Researcher: The target is a DUF2505 domain-containing protein from Myxococcota: MGNVSFRFDQSADTVYEWVRDPDVIKRRGTALGEREIVVRQEGNAVLVERTVDAEVPSFAKKLFKPTNRVHETKDWDPATRSAKLLVDIKGTPVSIEGTIRIVPDGDGCLYNVDYTVKCSIPLIGKKLAEYVDGLTAKGMRDEYEWSKRELDARD

The starting design is a 68-residue minibinder: DRLRELIEIFDDFGDRGFPDRFLRRYRRFLRRALRSRRRDDDEVERVLRRAIEVLRVIFVARGAFAHQ

Predicted complex (target, then binder):
């Protein structure tokens, strides 16, 4: 189980529109090294597919694929500025489920994520999920820091 | 040789401060299997497959979430 909370100086409405914007999602992903980024919208849901490089040591590259496809869904409710989060790393036993909430805070807002990393490998899956949890939190912070820089520079 | 390459990967993790007693258990088993005359044993193959799956999760997660 994991939780992150990030503060933006822009309003909840501004951040809500920012994080759902396909151009923003593509620029953010590119800045963070993601490739082949596809963004679709189905109603209020935002669906993203992207290719990420696996960090495979050189001597192990014969045994492991160099890339993975990641599917992400954020199913937004505009009345509450909240979303159900699902992340599926294709071809692996790893997924992430959670809830995103964007809450007004003074003139700005708080971007809150409650999530669970799931790993279905017997016996060791819990330990791996704990390891991935820390990486997930770092990944979310990296996305936040990029967005914060971009939004603050517009102001 | 898959066994040798896997052992090198687990050794690298142990030396770099990603120790997990379960990962060390896989490493010991793999080393024993490499020395064994029963390299084709079904149990050895099952452990190999699981070790590869564990490492795939680690490499994928590091690339997907901790990329800088």

How does it sit?

Modeller: Its third helix supplies most contacts, lying against the target's loop residues E55 to F64 and helical residues L128 to L135. Its first helix reaches target F59, and its second reaches target I124. All structures and binding effects here are model predictions, not experimental findings.

Researcher: Take R to M at binder position 62. The arginine forms a salt bridge with target E55, hydrogen-bonds to Y131 and packs against L135. Does the mutation help or harm binding?

Modeller: It harms predicted binding, and no reliable pose emerges. Methionine cannot make that salt bridge and may offer nothing in exchange. The starting design remains the baseline.

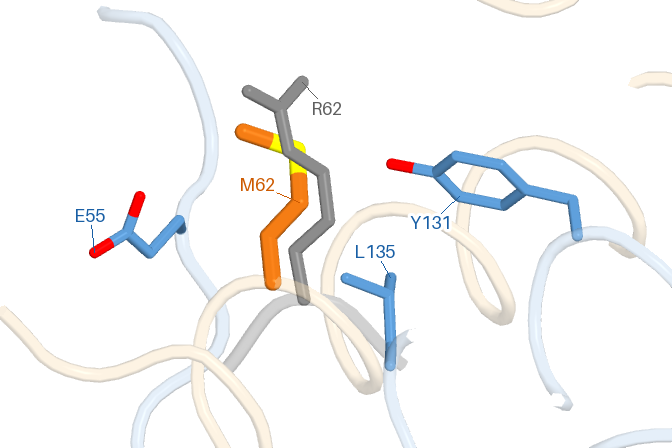
R to M at 62 near target E55, Y131 and L135, with the old side chain gray, the new one orange and target residues blue. Here and below, any dashes link polar atoms that lie close in one sampled model; the text counts only contacts that most of the models share.

Researcher: Do F to Y at 22 and A to R at 64 make it stickier? F22 touches target I124 and K127, and A64 touches V52.

Modeller: No, about equally sticky in the prediction, so neither is kept. Y22 holds the same contacts. R64 forms salt bridges with target E34 and E143 but approaches the positive R50, so attraction and repulsion may cancel.

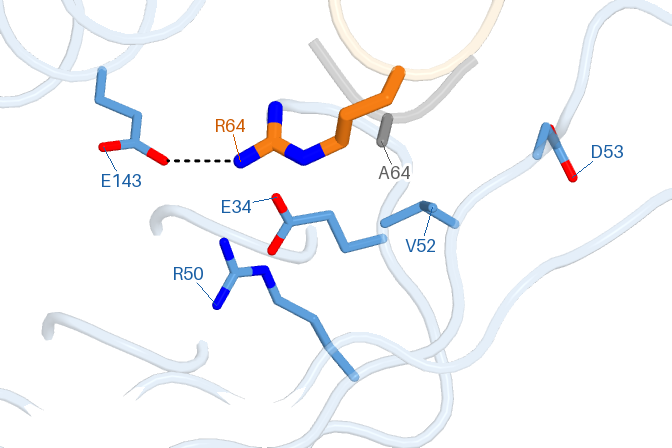
A to R at 64 with target E34, R50, V52, D53 and E143.

Researcher: What verdict for L to Y at 6 with I to Y at 58? L6 grazes target L63 and F64, while I58 rests on L128 and Y131.

Modeller: Unfavourable: predicted binding goes down, with no dependable pose. Either ring might crowd its hydrophobic site. The baseline stands.

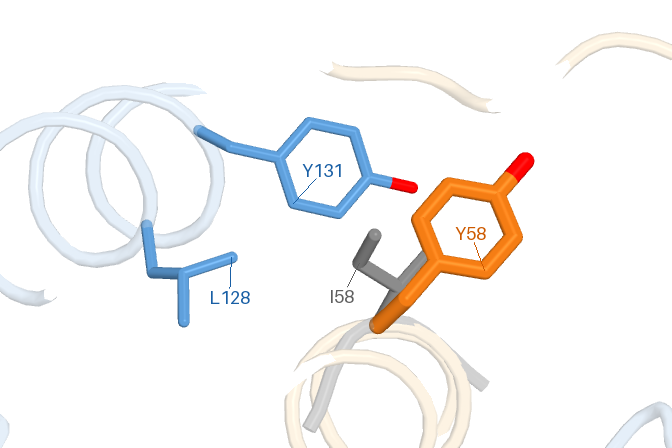
I to Y at 58 with target L128 and Y131.

Researcher: Does binding improve with R to W at 50 and A to R at 64? They start against target I121 and V52, respectively.

Modeller: No, predicted binding declines, and both are dropped. Without a trustworthy pose, contacts cannot explain why.

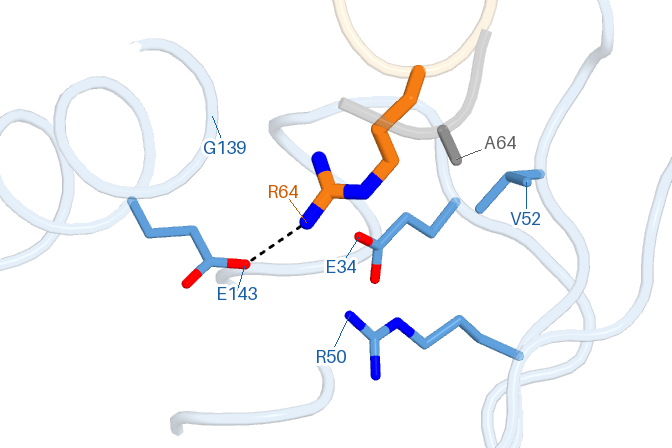
A to R at 64 with target E34, R50, V52, G139 and E143.

Researcher: Do D to R at 12 and R to P at 62 compromise binding? D12 has no steady contact, and R62 meets target E55, Y131 and L135.

Modeller: They don't; they strengthen predicted binding, and this mutant becomes the baseline. R12 lies against target F59, and P62 against E55 and L135, so the salt bridge is evidently dispensable here. Arginine's long chain may cover the aromatic ring, and proline may reshape the helix end, but the credit cannot be divided.

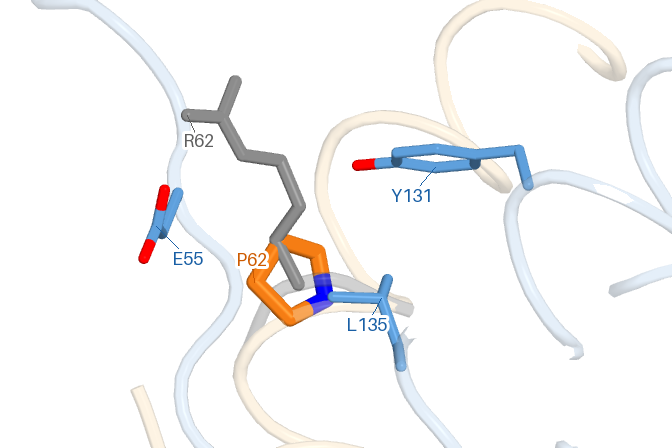
R to P at 62 with target E55, Y131 and L135.

Researcher: Does F to Y at 22 with I to A at 52 help or harm? F22 contacts target I124 and K127, and I52 contacts F64.

Modeller: It helps predicted binding, and both join the baseline. Y22 keeps only K127, while A52 just brushes target F64, which binder L6 now packs against. Trimming position 52 may let the helices settle, though neither mutation is isolated.

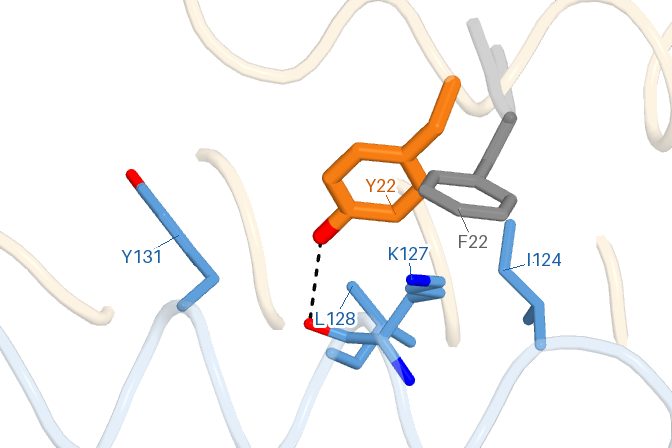
F to Y at 22 with target I124, K127, L128 and Y131.

Researcher: R12 rests on target F59. Is R to E at 12 stickier?

Modeller: No, it is predicted to be less sticky, so arginine stays. E12 still touches F59, which suggests that charge matters: an aromatic face generally suits a cation better than a carboxylate.

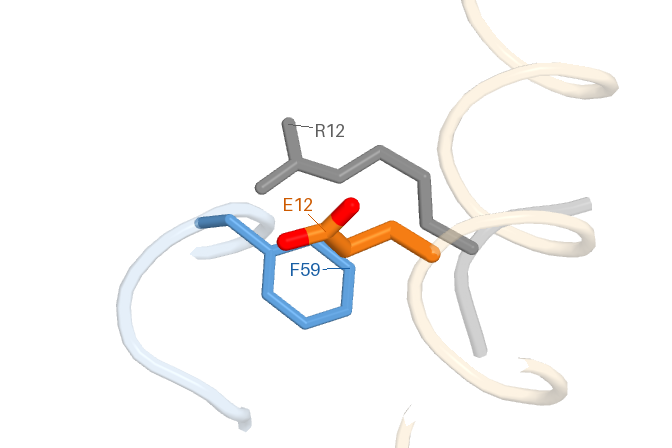
R to E at 12 with target F59.

Researcher: And the verdict on R to K at 50, where the arginine now packs against target P122?

Modeller: Neutral: predicted binding is flat, and the baseline is unchanged. K50 only skims target S120, so the P122 contact seems to contribute little.

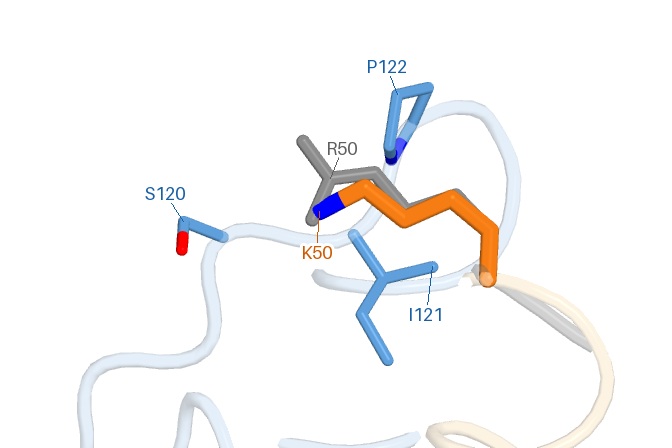
R to K at 50 with target S120, I121 and P122.

Researcher: Does binding improve with R to K at 16 and A to G at 64? R16 lightly touches target P57 and F59, and A64 grazes R50, V52, V70 and I89.

Modeller: No, predicted binding declines sharply, and both are discarded. K16 gains a salt bridge to target E55, but binder A66 and H67 lose contacts with L135, K138 and G139. Flexible glycine may loosen the helix end.

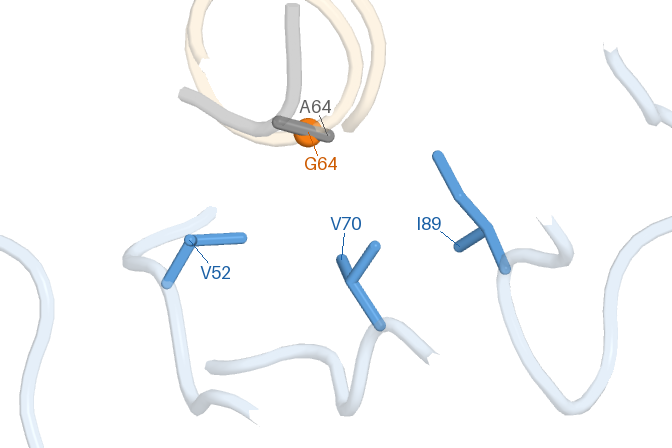
A to G at 64 with target V52, V70 and I89.

Researcher: Do Y to D at 22 and V to L at 54 compromise binding? Y22 lies on target K127, and V54 among I121, I124 and L128.

Modeller: Yes, predicted binding is severely compromised, with no credible pose, so neither stays. Aspartate removes a packing ring, and leucine may overfill valine's space; either could be responsible.

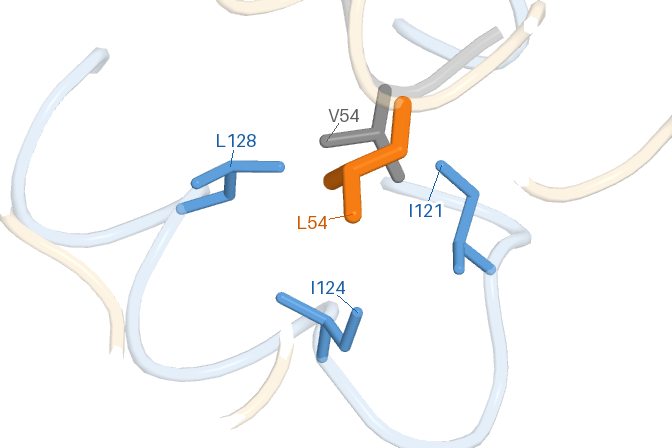
V to L at 54 with target I121, I124 and L128.

Researcher: F13 makes only glancing contact with target P57 and F59. Does F to L at 13 help or harm?

Modeller: It helps predicted binding greatly and becomes the baseline. L13 merely brushes F59, so direct contacts don't explain the gain. A smaller, nonaromatic side chain may let neighbouring residues fit better.

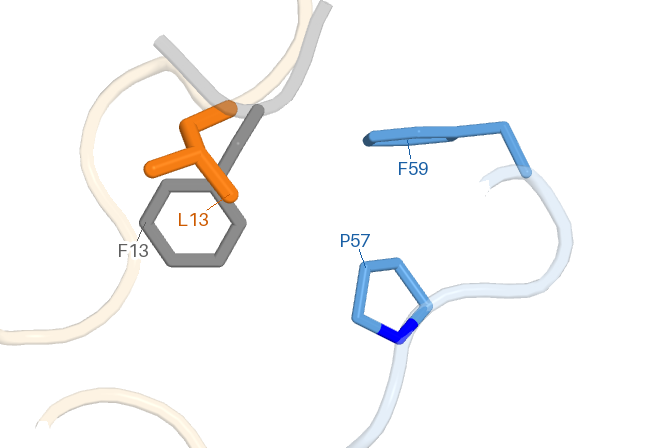
F to L at 13 with target P57 and F59.

Researcher: Do R to Y at 16 and A to F at 61 make it stickier? R16 now packs against target P57 and F59, and A61 against Y131.

Modeller: No, far less sticky in the prediction, and the baseline holds. Y16 keeps P57 and hydrogen-bonds to target E55's backbone. F61 reaches target I89, V94, V132 and L135, but binder F65 loses the first three. The rings probably compete for one pocket.

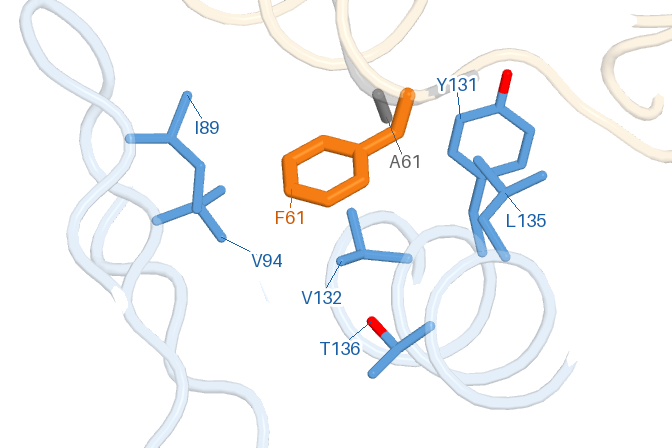
A to F at 61 with target I89, V94, Y131, V132, L135 and T136.

Researcher: What verdict for R to I at 25 with A to R at 64? R25 skims target L123, and A64 skims R50, V52, V70 and I89.

Modeller: Unfavourable: predicted binding goes down, so both are dropped. I25 grazes target I124, and R64 again pairs with E34 and E143 close to R50. Binder R16, Y26 and V54 each lose a packing contact, perhaps outweighing the salt bridges.

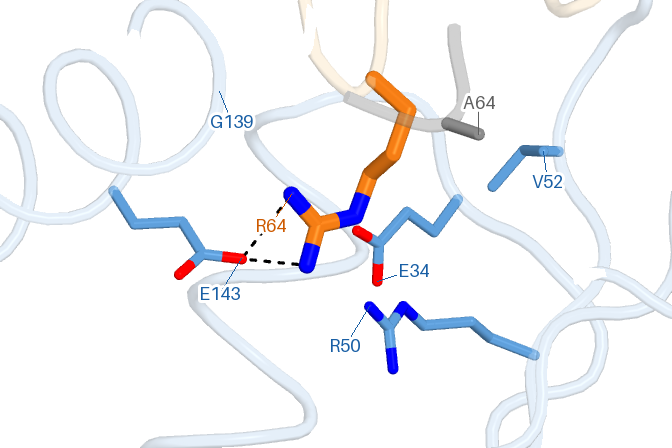
A to R at 64 with target E34, R50, V52, G139 and E143, the old binder overlaid on the new pose.

Researcher: Does binding improve with R to N at 12 and L to Y at 13? R12 packs against target F59, which L13 just touches.

Modeller: No, predicted binding declines, and neither is kept. Both F59 contacts persist, and the first helix even gains contacts with target L63. Losing the charge at 12 or restoring a ring at 13 could explain it, consistent with the single mutants.

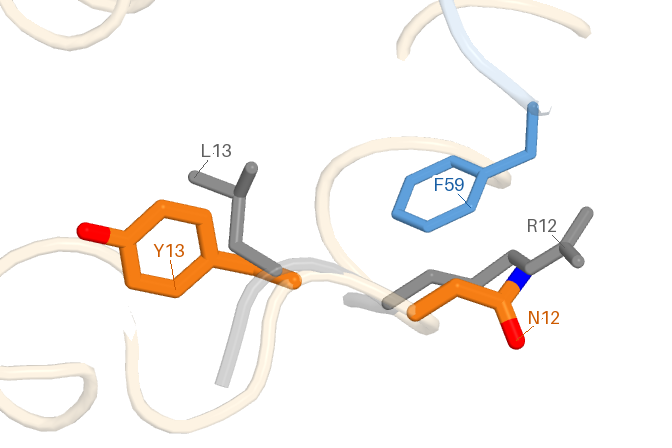
R to N at 12 and L to Y at 13 with target F59.

Researcher: Does A to R at 64 alone compromise binding? The alanine sits loosely by target R50, V52, V70 and I89.

Modeller: Yes, predicted binding is badly compromised, so alanine stays. The pose shifts, R64 only grazes target E55 and K138, and binder F18 loses I124, K127 and L128. Arginine seems hard to accommodate on this baseline, although an earlier paired mutant tolerated it.

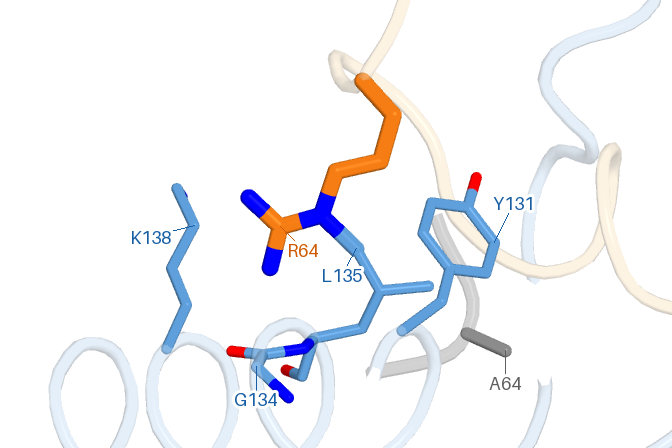
A to R at 64 with target Y131, G134, L135 and K138, the old binder overlaid on the new pose.

Researcher: Does Y to P at 26 with E to L at 53 help or harm? Y26 contacts target L123 and I124, and E53 contacts P93.

Modeller: Neither, really: predicted binding is similar, so the baseline stays. P26 retains I124 and L53 retains P93, while gains and losses elsewhere may balance.

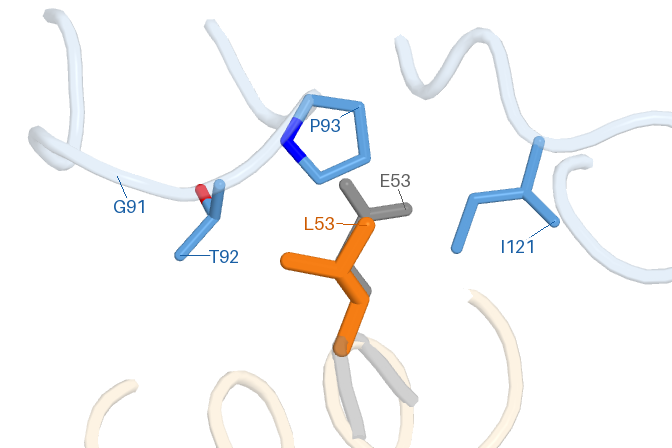
E to L at 53 with target G91, T92, P93 and I121.

Researcher: Is this baseline stickier with R to W at 50 and A to R at 64? R50 rests on target P122, and A64 lightly touches the patch around V52.

Modeller: No, it is predicted to be much less sticky, with no reliable pose, and both are dropped. R64 alone could account for that, so tryptophan's part is unclear.

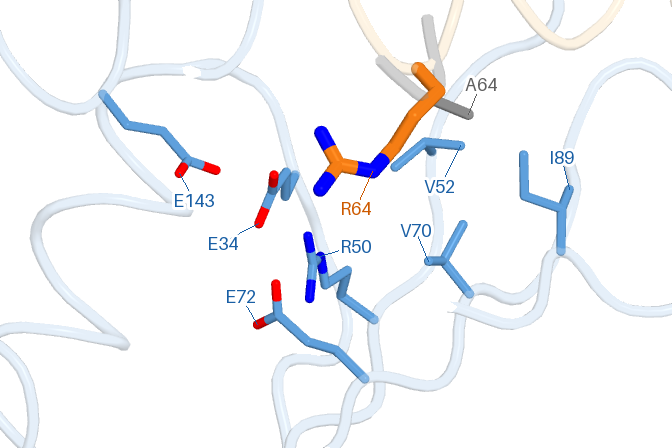
A to R at 64 with target E34, R50, V52, V70, E72, I89 and E143.

Researcher: Which design is best overall?

Modeller: The one carrying R12, L13, Y22, A52 and P62, predicted to bind far better than the start, with a confidently modelled interface: DRLRELIEIFDRLGDRGFPDRYLRRYRRFLRRALRSRRRDDDEVERVLRRAAEVLRVIFVAPGAFAHQ

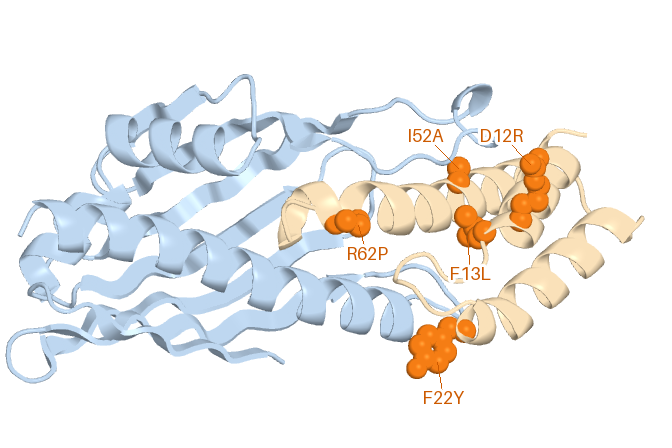
The final complex, with the target pale blue, the binder pale orange and side chains that differ from the start as orange spheres.

Researcher: What does this target want from a binder?

Modeller: The predictions favor hydrophobic packing with closely matched sizes. Binder F65 fills the pocket of target I89, V94, I96, V132 and L135. Binder F59 lies along target E55 to F64, adding a backbone hydrogen bond, while F18, V54 and I58 cover the patch around target L128. These roles are read from contacts, as none of these residues was mutated alone.

The predictions also favor arginine at 12 and leucine at 13 beside target F59, and alanine at 64. With less certainty, since they changed in pairs, they favor a ring at 22, small residues at 52 and 61, and proline at 62. They argue against glutamate at 12, rings at 13, methionine at 62, arginine at 64 on the best design, and added bulk or salt bridges that displace existing packing.